The binder covers a patch of β-strands and adjoining loops, where charged side chains lie beside an exposed tryptophan. This surface belongs to UPF0235 protein DRN74_01475 from a Micrarchaeota archaeon, and the binder is an antibody Fv. Every structure and outcome here is computed rather than measured.

Target: MIKEIREGCLLDVEIKPHSEAFSIEGLDPWQNRVKIRVKASPLKGKANRELLSNLKQIIGADVEIVKGEHSTKKTLLIRAKKGEIKKRLNL

Starting antibody: VH: EVQLVESGGGLVQPGGSLRLSCAASGFTLSDYAMHWVRQAPGKGLEWVAYINPDDGSTSYADSVKGRFTISADTSKNTAYLQMNSLRAEDTAVYYCARSPPDEVSSGVFAYWGQGTLVTVSS VL: DIQMTQSPSSLSASVGDRVTITCRASQSINKFLAWYQQKPGKAPKLLIYSASTLQSGVPSRFSGSRSGTDFTLTISSLQPEDFATYYCQQYGKPPATFGQGTKVEIK

In silico complex, binder last:
Amino acid sequence: MIKEIREGCLLDVEIKPHSEAFSIEGLDPWQNRVKIRVKASPLKGKANRELLSNLKQIIGADVEIVKGEHSTKKTLLIRAKKGEIKKRLNL
Amino acid sequence: EVQLVESGGGLVQPGGSLRLSCAASGFTLSDYAMHWVRQAPGKGLEWVAYINPDDGSTSYADSVKGRFTISADTSKNTAYLQMNSLRAEDTAVYYCARSPPDEVSSGVFAYWGQGTLVTVSS
Amino acid sequence: DIQMTQSPSSLSASVGDRVTITCRASQSINKFLAWYQQKPGKAPKLLIYSASTLQSGVPSRFSGSRSGTDFTLTISSLQPEDFATYYCQQYGKPPATFGQGTKVEIK
Repeated sequence: MIKEIREGCLLDVEIKPHSEAFSIEGLDPWQNRVKIRVKASPLKGKANRELLSNLKQIIGADVEIVKGEHSTKKTLLIRAKKGEIKKRLNL
Repeated sequence: EVQLVESGGGLVQPGGSLRLSCAASGFTLSDYAMHWVRQAPGKGLEWVAYINPDDGSTSYADSVKGRFTISADTSKNTAYLQMNSLRAEDTAVYYCARSPPDEVSSGVFAYWGQGTLVTVSS
Repeated sequence: DIQMTQSPSSLSASVGDRVTITCRASQSINKFLAWYQQKPGKAPKLLIYSASTLQSGVPSRFSGSRSGTDFTLTISSLQPEDFATYYCQQYGKPPATFGQGTKVEIK
């Protein structure tokens, strides 16, 4: 789920666009991905911008997509320690 | 409509092999985790194997590790269970199954096939 | 692995009765508990998932509840078509594990 690396942590997520509200749903322990709902359409990067903006606000650290920019299944680099990410995302 | 159709069951001797197929229709296989669940005659349910067809990740029940291999061919919209080194205790109806679309965890089974019987006997 | 202890193993009841079936998980599984109905010769049918969420197309007489690691399936008014075996299943931690089943017989 969360992999520590020199630059921070990698987090695998799966995005559900077109949702009623932004929501961190929790870990799918079978796919080992955190499921996140976003309100925005997946088109023209809207879902990605909403994802990154909300996660930065919640965690208090820089977040970027390092894999799966055009996919609902993404890997994020979060420039924070594993413990802080778990605490802030209630994982 | 979502449908799952298992095939490939039959009678086999101990130590033999079978390959089960799960043909999916009404959805794209690569969008969902797929499972095999089995039920020995007159017994309860036992989860067997999992695959995420998108990235190929898999997991297995301890009772089948090293003997069974789950796989998927997304171009055929079909999942498979290769069963090797079969034992009498593998005798069961084998179901393939898929999760509901709105659940956070992929480990619950909203859609099931009809099942295919595997009998392992001398 | 998480063990699911289901009780009772069987019961007999009359049409119209309120029926309860319980499952206890050996460890926390949050709310990731499902209930299935299975009739002879058929695949299991999902009734409830996430402890209390009713699957689409399932009659409202079925309900689920959670108290810690104790989970309950309730049938508020038993109908003749509810004769079946019921299984709980945890999916909060792989491997998925099932209770041993409860056979419901109608008097």

H: and L: mark the heavy and light chains, each numbered sequentially, and target residues have no prefix. Each mutant is compared with the baseline, the best design so far.

## Mutant 1: three heavy-chain sites

Can I order H:His35Glu, H:Val104Ile and H:Ser106Arg together without worrying about losing binding? No, predicted binding drops sharply, and no reliable pose emerges. In the baseline, H:His35 and H:Ser106 lie against Trp30, the serine hydrogen-bonds to Asp28 and Gln31, and H:Val104 rests on Glu25, Gly26 and Lys35. New charge and bulk may disrupt this cluster, but no single edit can be blamed.

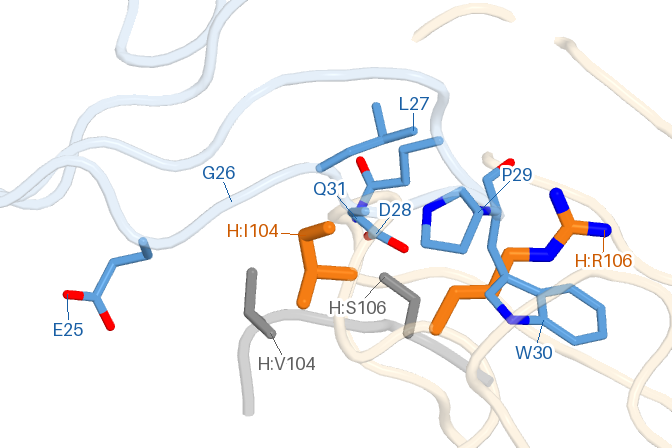
H:Val104Ile and H:Ser106Arg overlaid on the baseline pose near Glu25 through Gln31, with old side chains gray, new ones orange and target residues blue. Dashes in these pictures mark polar contacts in a single prediction; the description keeps to bonds found in a majority of the models.

## Mutant 2: both CDR3 loops

How does predicted affinity change with H:Val104Tyr, L:Pro94Leu and L:Ala96Asp? It falls steeply, leaving no trustworthy pose. L:Pro94 normally meets Pro29 and Trp30, and L:Ala96 also touches that tryptophan. Burying an aspartate there could be costly, though either larger side chain might also crowd the interface.

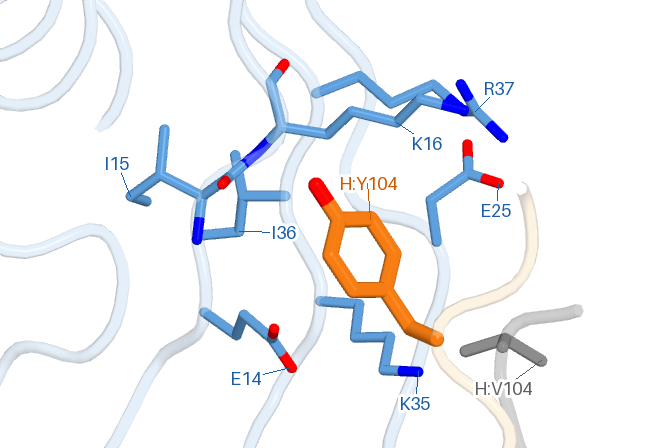
H:Val104Tyr overlaid on the baseline pose near Lys16, Glu25, Lys35 and Arg37.

## Mutant 3: arginine in CDR-H3

Is H:Val104Arg good or bad for predicted binding? Very bad, and the model cannot settle on a pose. The valine packs against the strands while its backbone hydrogen-bonds to Lys35. Arginine might seem a partner for Glu25, but it is probably too long for this spot.

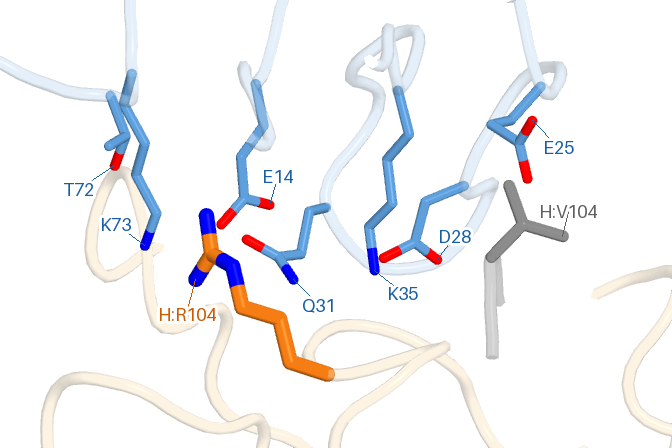
H:Val104Arg overlaid on the baseline pose near Glu25, Asp28 and Lys35.

## Mutant 4: a hydroxyl in CDR-H2

What does H:Tyr50Phe do to the modelled strength of the complex? It strengthens it, and this becomes the baseline. Phenylalanine gives up the tyrosine's hydrogen bond to the Trp30 backbone but keeps the ring packing. Perhaps that bond never repaid the cost of taking a hydroxyl out of water.

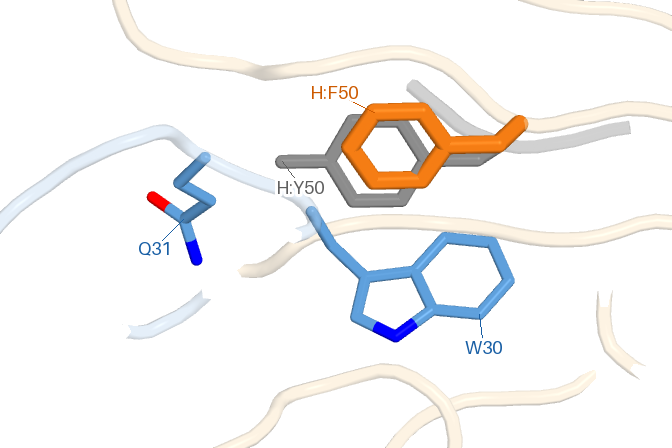
H:Tyr50Phe beside Trp30 and Gln31.

## Mutant 5: threonine in CDR-H3

Can I order H:Val104Thr without risking binding? Yes, predicted binding holds steady, so the baseline stays. Threonine has valine's branched shape and keeps both the packing on Glu25 and Gly26 and the backbone bond to Lys35. H:Asp102 gains a backbone hydrogen bond to Arg37, with no clear payoff.

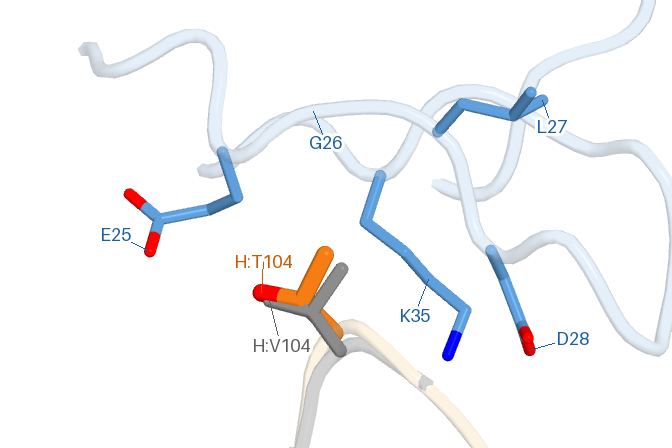
H:Val104Thr among Glu25, Gly26, Leu27, Asp28 and Lys35.

## Mutant 6: tryptophan in CDR-L3

What happens to predicted affinity with L:Pro94Trp? It plunges, and no dependable pose is found. The compact proline fits against Pro29 and Trp30 and restrains its own loop. Tryptophan likely sacrifices both the fit and the stiffness.

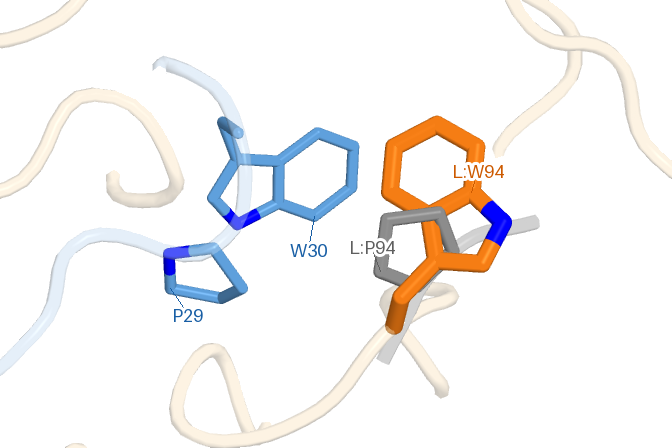
L:Pro94Trp beside Pro29 and Trp30.

## Mutant 7: the CDR-H3 glycine

Does the model find H:Gly107Arg good or bad for binding? Very bad, with no convincing placement of the antibody. The glycine only grazes Trp30, but a light contact need not mean spare room. The loop may depend on glycine's size or backbone freedom.

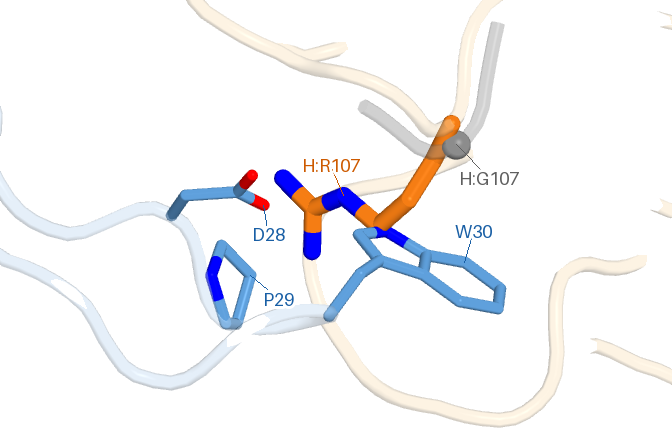
H:Gly107Arg overlaid on the baseline pose near Asp28, Pro29 and Trp30.

## Mutant 8: the CDR-H2 proline

What does H:Pro53Glu do to the predicted strength of the complex? It weakens it. Neither residue makes lasting contact with the target, and H:Asp102 even gains a backbone bond to Arg37. The contacts don't explain the loss, though proline may help shape CDR-H2.

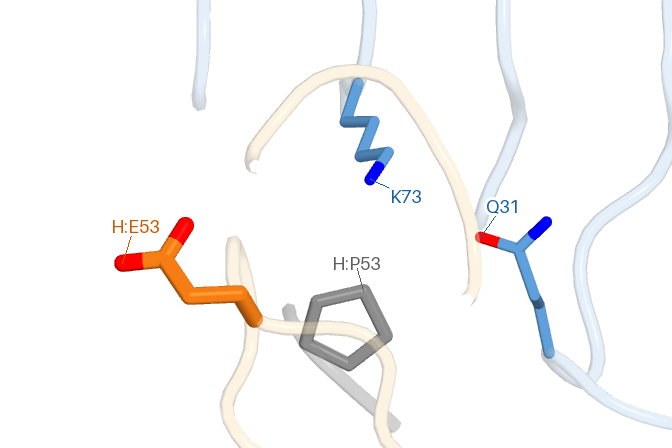
H:Pro53Glu with Gln31 and Lys73.

## Mutant 9: neighbors in CDR-H3

Can I order H:Glu103Ile with H:Val104Thr and expect to keep binding? Yes, binding is predicted to improve, and both edits enter the baseline. The glutamate offered only a backbone hydrogen bond to Lys35. Isoleucine keeps it and packs against Glu25, Lys35 and Arg37, whose side chains have nonpolar stems beneath their charged tips.

The pose shifts. H:Thr104 reaches Leu27 but loses its backbone bond to Lys35, as H:Ser106 does to Asp28. The Lys73 salt bridge passes from H:Asp54 to H:Asp55, and H:Ser57 hydrogen-bonds to that lysine too. Since threonine alone was neutral, isoleucine probably drives the gain, though the two may cooperate.

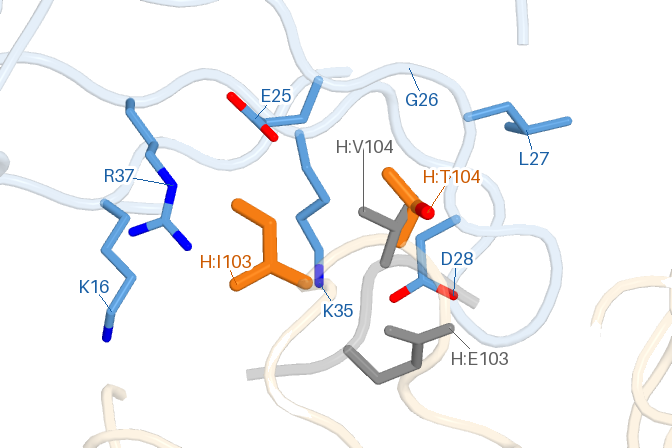
H:Glu103Ile and H:Val104Thr among Glu25, Gly26, Leu27, Lys35 and Arg37.

## Mutant 10: two heavy-chain loops

How does predicted affinity respond to H:Asp55Thr with H:Gly107Pro? It falls a long way, and the pose becomes uncertain. Threonine cannot replace the aspartate's salt bridge to Lys73, while proline constrains the backbone near Trp30. Either could be responsible.

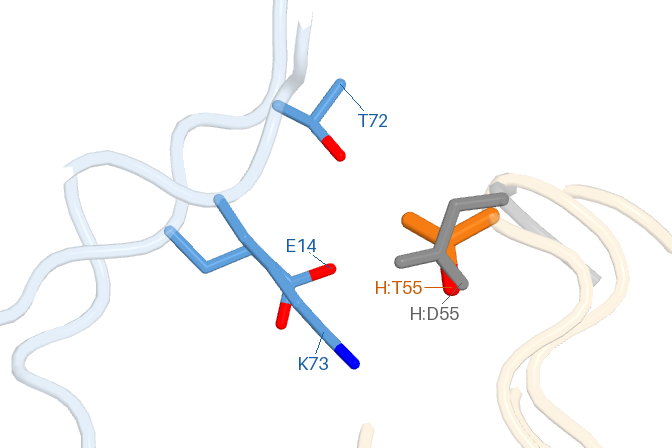
H:Asp55Thr overlaid on the baseline pose near Glu14, Thr72 and Lys73.

## Mutant 11: valine in CDR-H1

Is H:His35Val predicted to be good or bad for binding? Very bad. Histidine packs against Trp30, whereas the shorter valine makes no steady target contact. Reach and shape seem to matter more here than simply being hydrophobic.

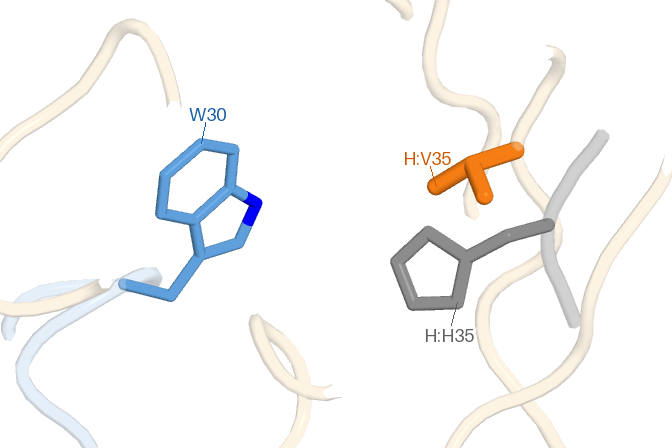
H:His35Val and Trp30.

## Mutant 12: three CDRs

What do H:Asn52Lys, H:Ile103Trp and L:Phe32Leu do to the computed strength of the complex? They weaken it greatly. Lysine loses the asparagine's hydrogen bonds to Glu14 and Gln31 and brings positive charge near Lys73, whose bond to H:Ser57 disappears. The tryptophan spreads farther across the strands, and the leucine still meets Pro29. Repulsion is a plausible cause but is not isolated, and the broader packing does not rescue the combination.

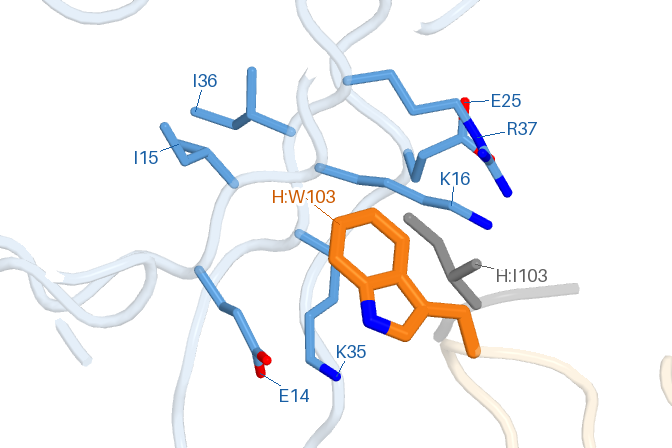
H:Ile103Trp among Glu14, Lys16, Glu25, Lys35 and Arg37.

## Mutant 13: the CDR-L3 prolines

Can I order L:Pro94Val with L:Pro95Phe without worrying about binding? No, a large drop is predicted. Valine still packs on Trp30, phenylalanine only brushes it as the proline did, and L:Tyr91 adds packing there. These contacts don't account for the drop, which may reflect lost loop rigidity.

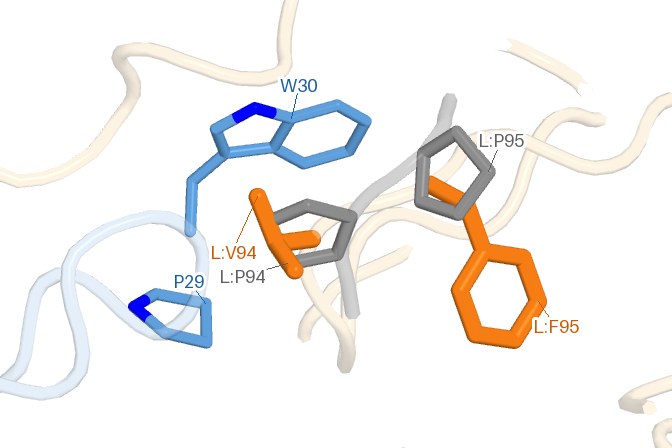
L:Pro94Val and L:Pro95Phe near Pro29 and Trp30.

## Mutant 14: around the rim

How does predicted affinity change with H:Ser30Gly, H:Ser105Ala and L:Gly92Asn? It rises, and all three join the baseline. H:Gly30 now grazes Lys16, H:Ala105 keeps the serine's faint contact with Asp28, and L:Asn92 brushes Trp30 as well as Pro29. A new backbone hydrogen bond from H:Asp31 to Lys16 may help, but the credit cannot be assigned to one edit.

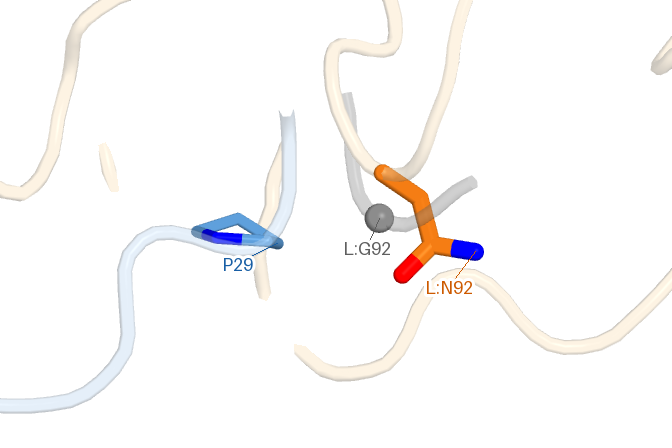
L:Gly92Asn beside Pro29.

## Mutant 15: asparagine in CDR-H3

Is H:Thr104Asn good or bad for modelled binding? Very bad. Threonine lies along Glu25 through Asp28, but asparagine leaves that stretch to pack against and hydrogen-bond with Lys35. The pose shifts, and despite new contacts elsewhere, the bonds from H:Asp31 to Lys16 and H:Asn52 to Glu14 are lost. This site appears to prefer the compact, β-branched shape of valine or threonine.

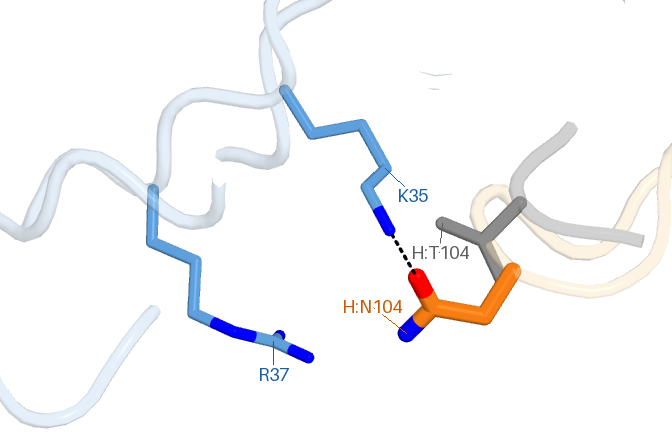
H:Thr104Asn near Lys35 and Arg37, with the old binder overlaid on the new pose.

## Mutant 16: a CDR-H3 proline

What does H:Pro101Val do to the predicted strength of the complex? Nothing notable, so the baseline keeps proline. Both residues only skim Arg37. The Lys16 salt bridge moves from H:Asp54 to H:Asp31, H:Asp55 moves clear of Glu14, and H:Thr104 loses its packing on Asp28. These changes may roughly cancel.

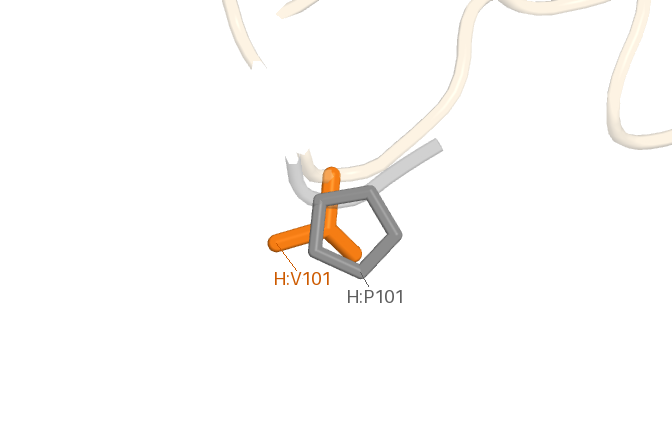
H:Pro101Val, with no target residue close enough to draw.

## Mutant 17: glutamine in CDR-H1

Can I order H:Gly30Gln without fear of losing binding? Yes, binding is expected to stay about level, and the edit is not carried forward. Glutamine loses the glycine's slight touch on Lys16 and makes no steady contact itself. Glycine here therefore seems unnecessary for the gain in mutant 14.

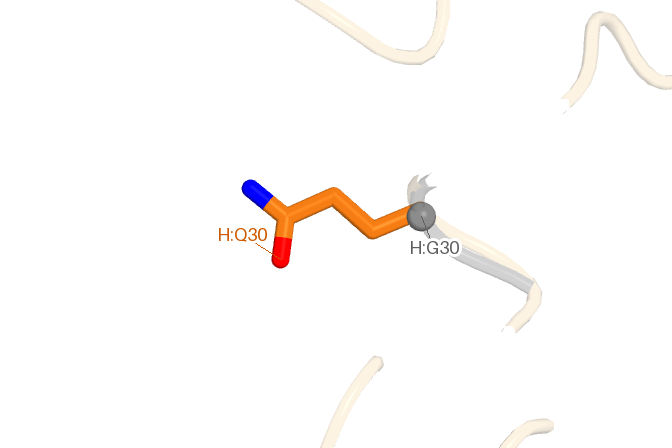
H:Gly30Gln, with no target residue near enough to show.

## Mutant 18: three light-chain sites

What happens to predicted affinity with L:Phe32Ser, L:Tyr91Gln and L:Asn92Gly? It falls sharply. Both aromatic rings had packed on Pro29. Now serine makes no steady contact, glutamine forms a backbone hydrogen bond to Trp30, and glycine keeps the asparagine's light touches. The pose shifts, breaking heavy-chain hydrogen bonds to Lys16 and Glu14. Losing the rings is a likely cause, though these edits are only tested together.

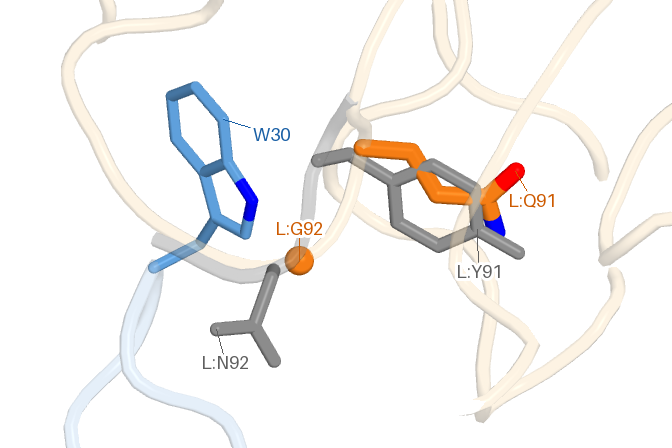
L:Tyr91Gln and L:Asn92Gly near Trp30, with the old binder overlaid on the new pose.

## What the target wants

The best design is mutant 14, which has a confidently modelled interface and is predicted to bind far better than the start. It carries H:Ser30Gly, H:Tyr50Phe, H:Glu103Ile, H:Val104Thr, H:Ser105Ala and L:Gly92Asn.

Final antibody: VH: EVQLVESGGGLVQPGGSLRLSCAASGFTLGDYAMHWVRQAPGKGLEWVAFINPDDGSTSYADSVKGRFTISADTSKNTAYLQMNSLRAEDTAVYYCARSPPDITASGVFAYWGQGTLVTVSS VL: DIQMTQSPSSLSASVGDRVTITCRASQSINKFLAWYQQKPGKAPKLLIYSASTLQSGVPSRFSGSRSGTDFTLTISSLQPEDFATYYCQQYNKPPATFGQGTKVEIK

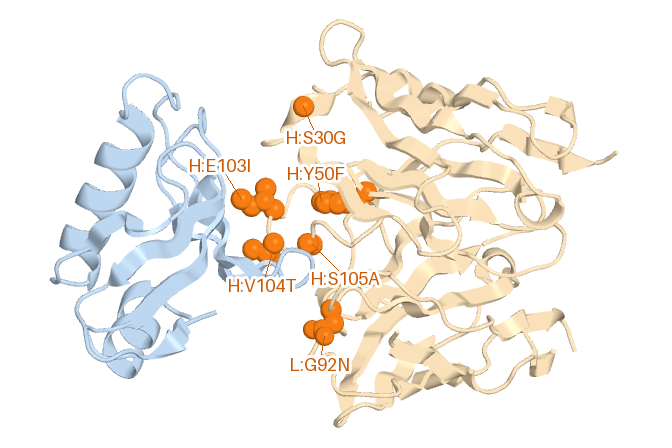
The final complex, with the target pale blue, the binder pale orange and side chains that differ from the start shown as orange spheres.

The predictions favor a close-fitting, uncharged pocket for Trp30, built from H:His35, H:Trp47, H:Phe50, L:Pro94 and L:Ala96. Phenylalanine is preferred to tyrosine at H:50. Next door, Pro29 appears to suit the aromatic rings of L:Phe32 and L:Tyr91.

On the strands, they favor isoleucine at H:103 against Glu25, Lys35 and Arg37, and a small β-branched residue at H:104. Polar partners complete the interface: H:Ser106 for Asp28, H:Asn52 for Glu14, H:Asp31 and H:Asp54 for Lys16, and H:Asp55 and H:Ser57 for Lys73. H:30 and H:101 show some room for variation.

The predictions argue against arginine or asparagine at H:104, valine at H:35, and replacing H:Gly107, H:Pro53 or L:Pro94. More tentatively, since the evidence comes from combined edits, they discourage new charges around Trp30, positive charge beside Lys73 and removing the rings that cover Pro29.